# A nanobody against a bacterial DUF1093 domain

The target is a bacterial DUF1093 domain-containing protein, and the binder is a nanobody. All structures and outcomes here are computed, and none has been checked by experiment.

Target sequence: MAYSYTNSKGNTYYLHKKDTQLKNGRTQTIYFFAKTVRDDDSLDSVPAGYQVSESKNGLPVLKKAAG

Starting nanobody: QVQLVESGGGLVQAGGSLRLSCAVSGRTFSVKYVGWFRQAPGKEREFVATIWLSDDDTLYADSVKGRFTISRDTAKNMVFLQMNSLKIEDTALYYCAVNWFLRVATVDSSDVYAYWGQGTQVTVSS

In silico complex, binder last:
Amino acid sequence: MAYSYTNSKGNTYYLHKKDTQLKNGRTQTIYFFAKTVRDDDSLDSVPAGYQVSESKNGLPVLKKAAG
Amino acid sequence: QVQLVESGGGLVQAGGSLRLSCAVSGRTFSVKYVGWFRQAPGKEREFVATIWLSDDDTLYADSVKGRFTISRDTAKNMVFLQMNSLKIEDTALYYCAVNWFLRVATVDSSDVYAYWGQGTQVTVSS
């Protein structure tokens, strides 16, 4: 089940990850929120070390936990 | 592909203000967001702020929220960081950075930025 976040404006987003290939051939995992679930890319939990926050316009973001 | 030049750093007393600039040139059509990071001696590089170029949405680190403002000049491909109420702990080398990934959730991670400037030094004295 995809992790969902409902922002302060009442819009619900679902957490996903995607592996992308860097120029040096290494794979970078990126995370993103989308308004629809893509079952192949969805995550059921927030990655360790992160917490959900919102941008000024209400876009959910993952911020590193305070340390 | 993309070149970044920071400017505006300097020595300033605590409580003072500085405005940093990031000039973005090259293949700028692919840039989706611009971030500011800083690194103090002996510390890891730390997220400061980012701006999404599509809608001017912004995000700030908690340590600078309310004191720093990120903005941009669309006509000149310039991004700015206005730093007010500066504290000694704001002393650092400040970098701007850019990426082409659309709507990445971890914009406070240096790993998601593809191109970096050389940095501009900000020194806050008591």

Numbering is sequential along each chain, and residues belong to the binder unless called the target's.

The starting design rests mainly on the target's strands. In CDR3, A105 forms backbone hydrogen bonds with target Y31 and L62, T106 nestles beside it, and F101 lies against target T20 and I30. In CDR2, W52 covers target S55, L59 and V61, while D57 and T58 hydrogen-bond along target S55 to N57. Framework D62 makes a salt bridge with target K63.

Each candidate is made from, and compared with, the best design so far, called the incumbent.

## CDR3 and CDR1

Problem: L102 in CDR3 has no lasting contact with the target. What does L102->A do?

Solution: Predicted binding is essentially unchanged. Alanine makes no steady contact either, so the leucine probably contributes little here. The starting design stays.

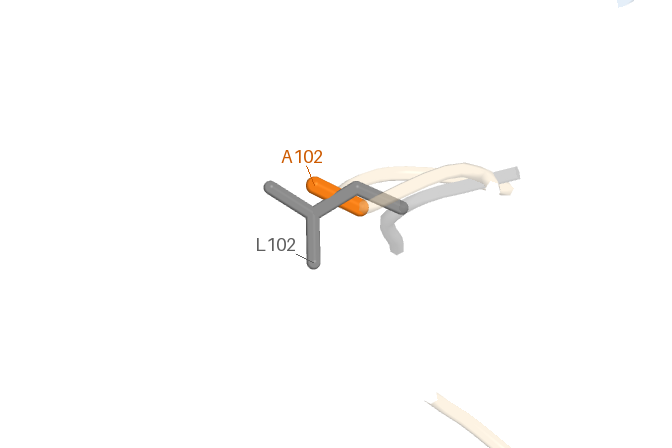
L102->A, with no target residue near enough to draw; close-ups show old side chains in gray, new ones in orange and target residues in blue. Each close-up shows one of several predicted models, with close polar atoms joined by dashes; only those that persist from model to model count as bonds in the text.

Problem: D108 in CDR3 leans on target K63 and hydrogen-bonds to the backbone of target K64. How does D108->S fare?

Solution: The edit is predicted to impair binding and is dropped. No reliable pose emerges. Serine is shorter and uncharged, so it may suit this pair of lysines less well.

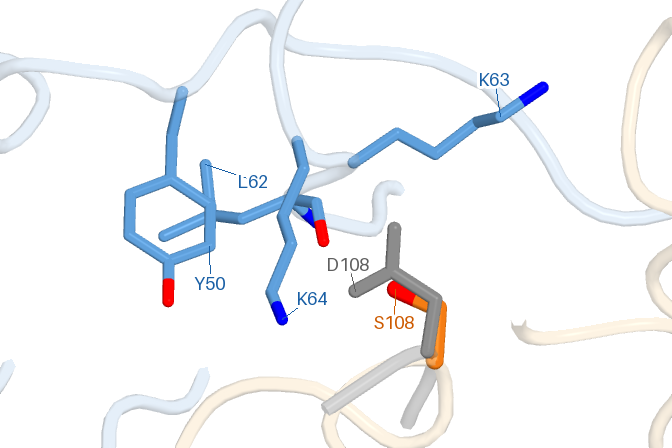
D108->S, overlaid on the incumbent's pose, with target Y50, L62, K63 and K64.

Problem: Y33 in CDR1 does not consistently touch the target. What follows from Y33->N?

Solution: The modelled interface improves, and this candidate becomes the incumbent. N33 also stays off the target, though A105 now reaches target V61. The contacts do not really explain the gain, which may be indirect.

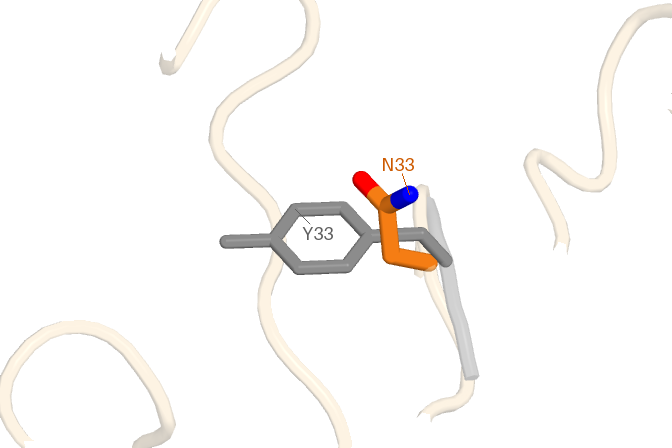
Y33->N, with no target residue close enough to show.

## CDR3 and the target's strands

Problem: Besides its backbone bonds, A105 sits against target Y31, F33, V61 and L62. T106 touches target Y50 and L62, and Y115, later in CDR3, touches target K23. What happens with A105->Y, T106->F and Y115->T together?

Solution: The calculation strongly disfavors the trio, and it is discarded. The binder has no dependable placement. Two new rings may crowd the backbone pairing, but no single edit can be blamed.

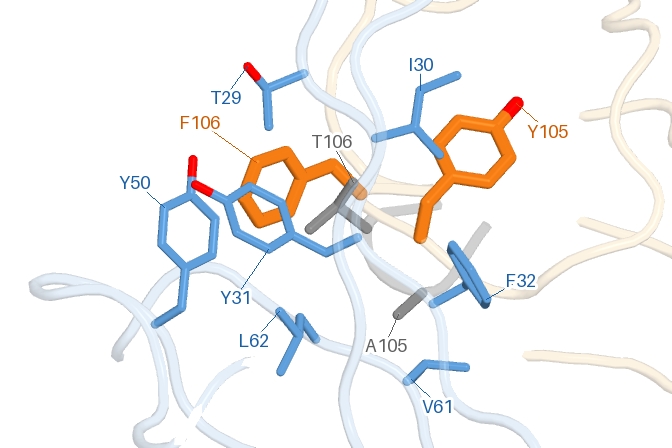
A105->Y and T106->F among target Y31, F32, Y50, V61 and L62.

Problem: With the same three residues and contacts as the starting point, what about A105->V, T106->S and Y115->D?

Solution: Predicted binding again diminishes sharply, so the incumbent stands. The pose is uncertain. Even valine's branch might be too much at 105, although the other edits could equally be responsible.

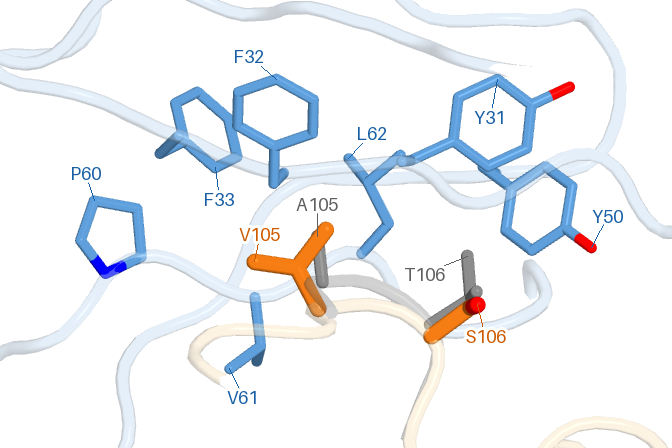
A105->V and T106->S among target Y31, F33, Y50, V61 and L62.

Problem: V112 in CDR3 only grazes target I30. What is the effect of V112->I?

Solution: The modelled interface is about as good as before, and the edit is not kept. I112 brushes target Q28, and the backbone of D111 gains a hydrogen bond to target R26. The extra methyl group probably finds little to bury at this edge.

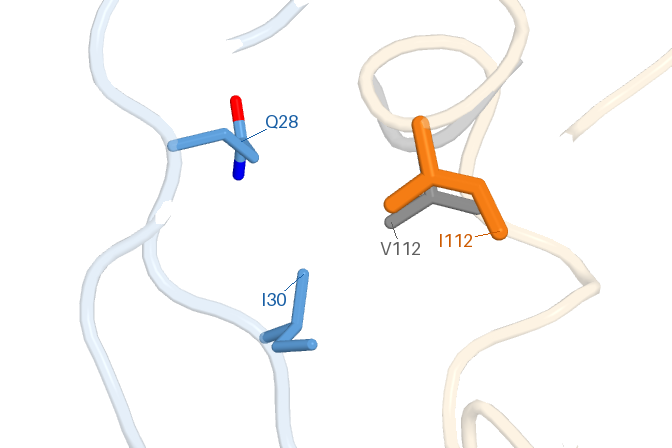
V112->I beside target Q28 and I30.

Problem: D111 in CDR3 lightly touches target L22, R26 and Q28. How does D111->E compare?

Solution: It is expected neither to help nor to hurt, leaving the incumbent in place. E111 skims only target Q28, and A105 loses target V61. The length of this peripheral acid seems unimportant.

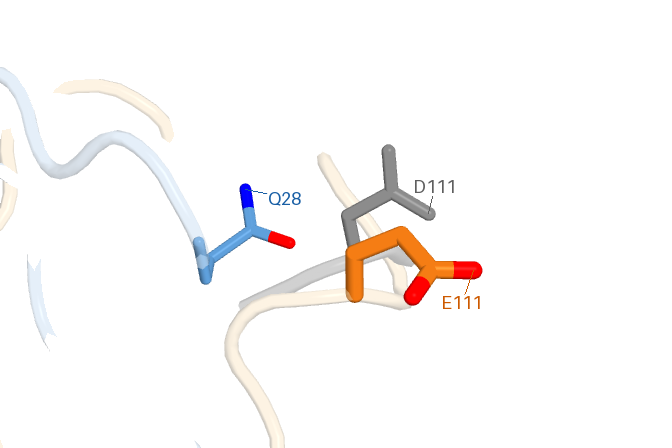
D111->E beside target Q28.

Problem: The binder's L59, in CDR2, rests on target V61. R103 in CDR3 grazes target Y31, F32 and F33, and D111 skims target L22, R26 and Q28. What comes of L59->D, R103->S and D111->G?

Solution: The set is predicted to impair binding severely and is rejected. No pose can be trusted. Placing a charge against a hydrophobic valine is one plausible cost, confounded by the other edits.

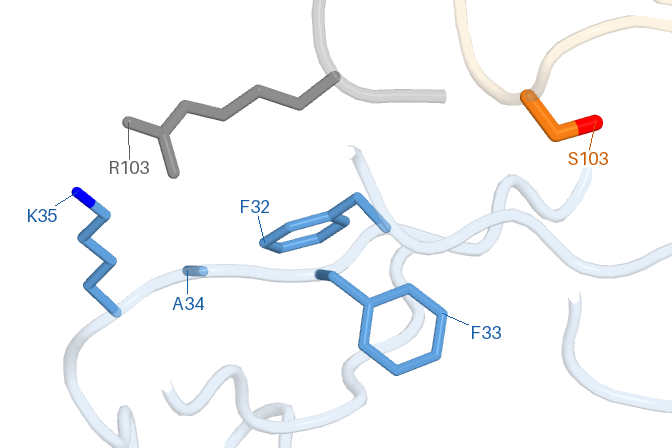
R103->S, overlaid on the incumbent's pose, with target F32, F33, A34 and K35.

Problem: A105 bonds to the backbones of target Y31 and L62, with target F33 and V61 close by. What does A105->W do alone?

Solution: Tryptophan is expected to hurt and is not adopted. The model finds no convincing pose. Where backbones approach this closely, there is probably no room for its double ring.

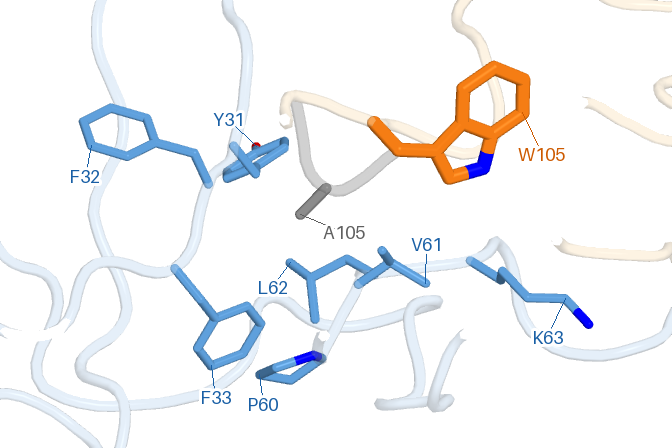
A105->W among target Y31, F32, F33, V61 and L62.

Problem: R103 makes only glancing contact with the aromatic target residues Y31, F32 and F33. How does R103->F fare?

Solution: The modelled interface deteriorates greatly, and arginine stays. No pose is well supported. The light contacts do not explain this, though arginine's charge or flexibility may matter to the loop.

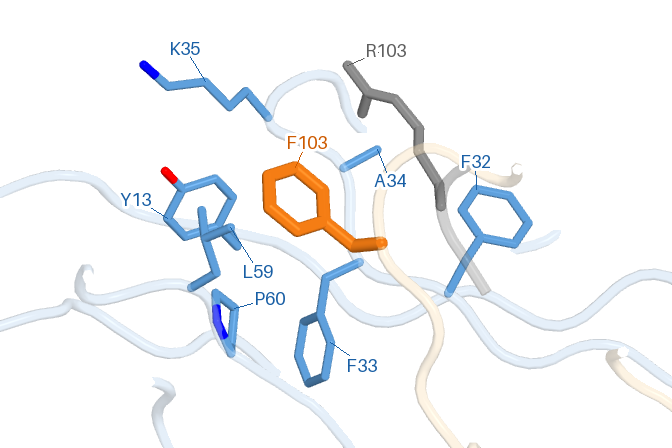
R103->F near target Y13, F32, F33, K35 and L59.

## CDR2 position 59 and the CDR3 rim

Problem: The binder's L59 contacts only target V61. What happens with L59->F?

Solution: This edit is predicted to boost binding and gives the new incumbent. F59 spreads across target S53, E54, V61 and K63. Its broad ring probably covers the strands better than leucine, outweighing the contacts lost between W100 and target K23, F101 and target L22, and A105 and target V61.

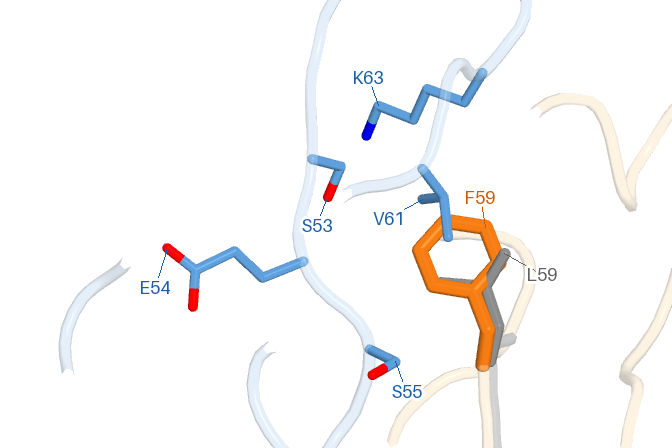
L59->F against target S53, E54, S55, V61 and K63.

Problem: S109 in CDR3 brushes target Y50 and K64. What does S109->D bring?

Solution: It is strongly disfavored by the calculation and set aside. The binder's position becomes uncertain. An acid near a lysine looks reasonable, and the contacts offer no explanation.

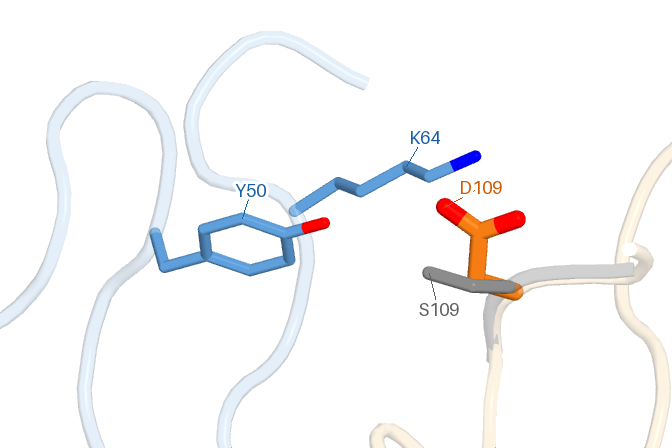
S109->D, overlaid on the incumbent's pose, with target Y50 and K64.

Problem: D55 in CDR2 grazes target N57, F59 covers target S53, E54, V61 and K63, and T106 meets target Y31, Y50 and L62. What follows from D55->A, F59->L and T106->K?

Solution: Predicted binding diminishes greatly, so none is retained. A55 still grazes target N57, and K106 keeps threonine's partners while adding a hydrogen bond to target Y50. W100 regains target K23, but the binder's L59 reaches only target V61, and D108 loses target K63. Giving up the ring probably accounts for part of the drop.

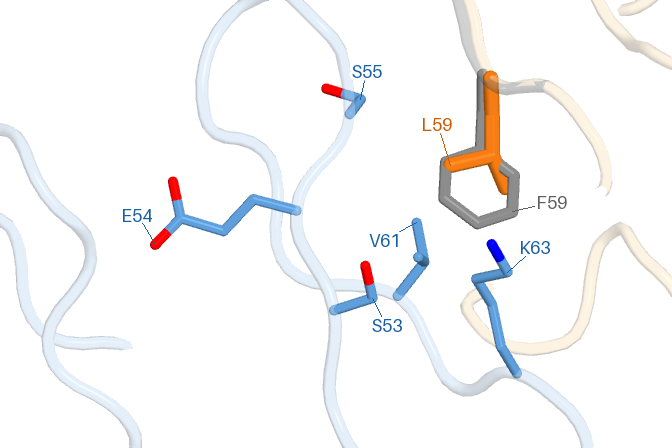
F59->L with target S53, E54, S55, V61 and K63.

Problem: F59 covers that same patch, S109 skims target Y50 and K64, and Y115 now just brushes target K23. How do F59->G, S109->F and Y115->L fare?

Solution: Together they are expected to hurt badly, and the incumbent holds. No credible pose results. Glycine cannot replace the ring's packing, though its share of the loss is unknown.

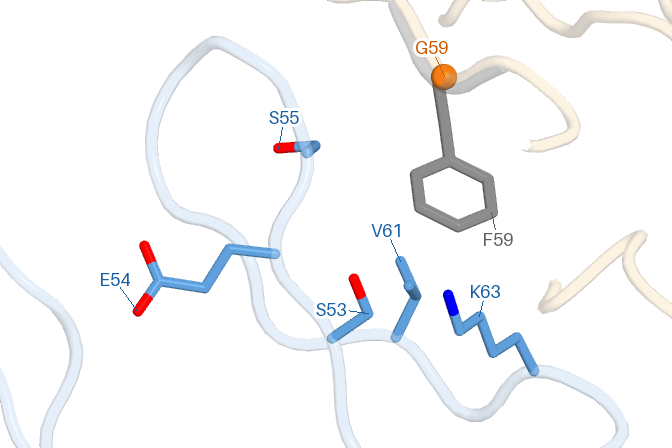
F59->G, overlaid on the incumbent's pose, with target S53, E54, S55, V61 and K63.

## Along CDR3

Problem: W100 has no steady target contact, S109 grazes target Y50 and K64, and V112 grazes target Q28 and I30. What about W100->L, S109->D and V112->I?

Solution: The combination is predicted to improve binding and takes over as incumbent. L100 stays off the target, D109 lightly touches target Q28, Y50 and K64, and I112 brushes target Q28. Elsewhere, L102 settles against target I30 and F32, and R103 replaces W52 against target L59. Since S109->D alone was strongly disfavored and V112->I was neutral earlier, the loop may be rearranging in a way that depends on context. No single edit earns the credit.

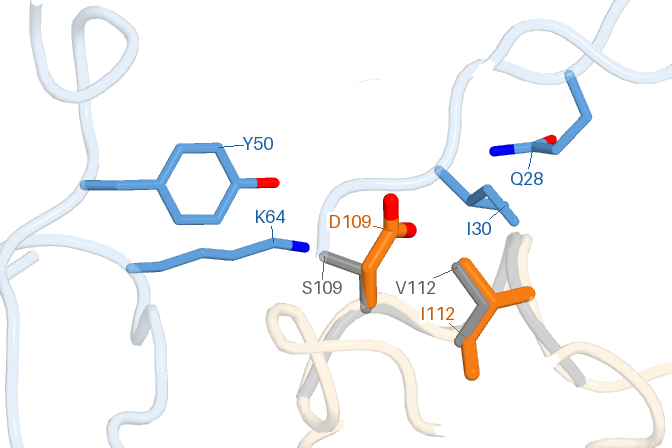
S109->D and V112->I with target Q28, I30, Y50 and K64.

Problem: L102 now lies against target I30 and F32. What does L102->A do in this setting?

Solution: Predicted binding hardly moves, and leucine is retained. A102 loses both contacts, while W52 takes target L59 back from R103. Leucine's packing therefore appears dispensable.

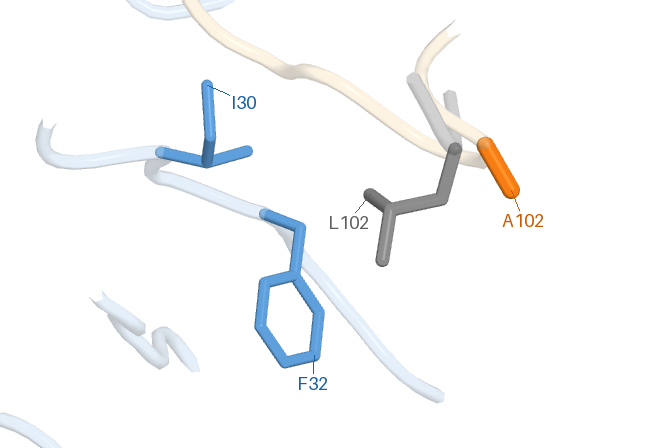
L102->A beside target I30 and F32.

Problem: L102 touches target I30 and F32, A105 bonds to the backbones of target Y31 and L62, and T106 meets target Y31, Y50 and L62. What results from L102->W, A105->G and T106->N?

Solution: The modelled interface deteriorates sharply, and the candidate is dropped. The binder shifts: W102 merely skims target Q28, G105 keeps only the bond to target Y31, and N106 bonds to the backbone of target P60. Flexible glycine may loosen the pairing, but the edits cannot be separated.

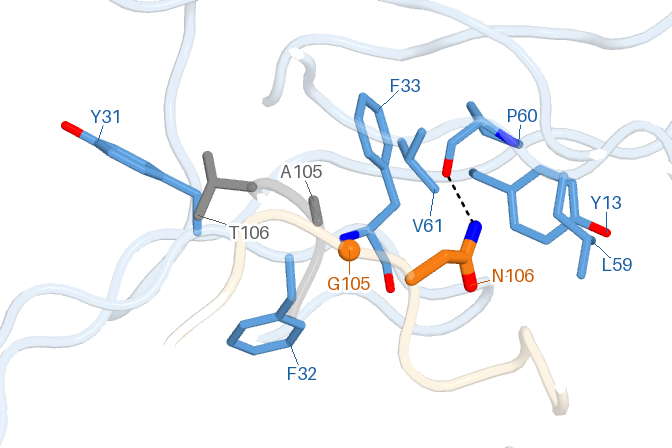
A105->G and T106->N near target Y31, F32, F33, P60 and V61.

Problem: D108 now rests against target K63 and K64, still bonding to the latter's backbone. How does D108->S fare here?

Solution: It is predicted to impair binding heavily, so aspartate stays. The pose moves, S108 only grazes target L62, K63 and K64, and L102 loses target I30 and F32. Both tests of this edit suggest that aspartate anchors the loop.

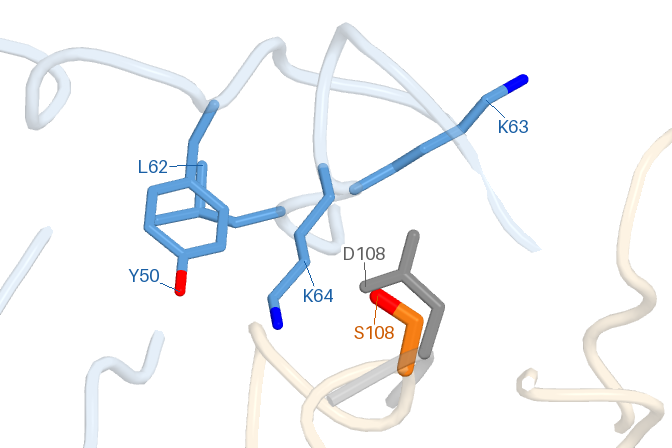
D108->S with target Y50, L62, K63 and K64.

Problem: S110 makes no sustained contact with the target. What does S110->A change?

Solution: The calculation shows no real preference, and the incumbent remains. A110 also stays clear of the target, so the hydroxyl seems unnecessary.

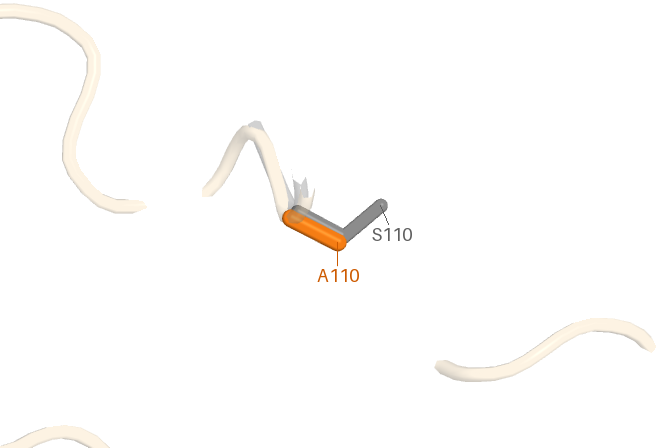
S110->A, with no target residue within drawing range.

## What the target wants

The best design carries Y33->N, L59->F, W100->L, S109->D and V112->I. Its predicted binding is far better than the start's, though the modelled interface is only moderately confident.

Final nanobody: QVQLVESGGGLVQAGGSLRLSCAVSGRTFSVKNVGWFRQAPGKEREFVATIWLSDDDTFYADSVKGRFTISRDTAKNMVFLQMNSLKIEDTALYYCAVNLFLRVATVDDSDIYAYWGQGTQVTVSS

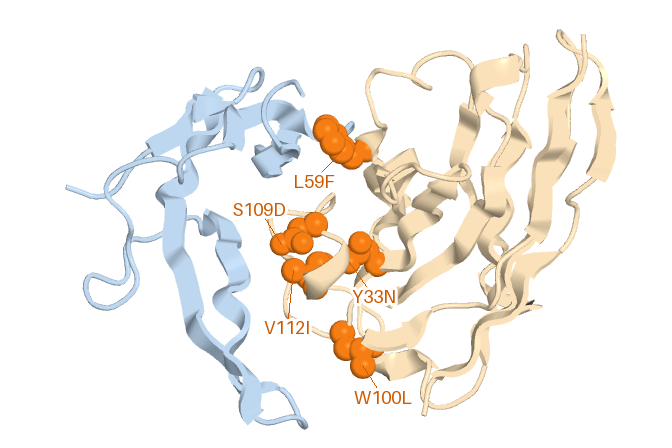
The final complex, with the target in pale blue, the binder in pale orange and side chains that differ from the start as orange spheres.

The predictions favor a small alanine at 105, paired with the backbones of target Y31 and L62, an aspartate at 108 beside target K63 and K64, and a phenylalanine at 59 over target S53, E54, V61 and K63. They also favor keeping T106, though it was only ever changed alongside other residues. W52, D57, T58, D62 and F101 hold contacts from start to finish but were never varied.

Away from the main contacts, the calculation prefers asparagine to tyrosine at 33, and favors L100, D109 and I112 as a set. Positions 102, 110, 111 and 112 tolerate the modest single edits tried. The predictions argue against bulk at 105, serine at 108, phenylalanine in place of R103, a smaller side chain at 59, and introducing D109 on its own.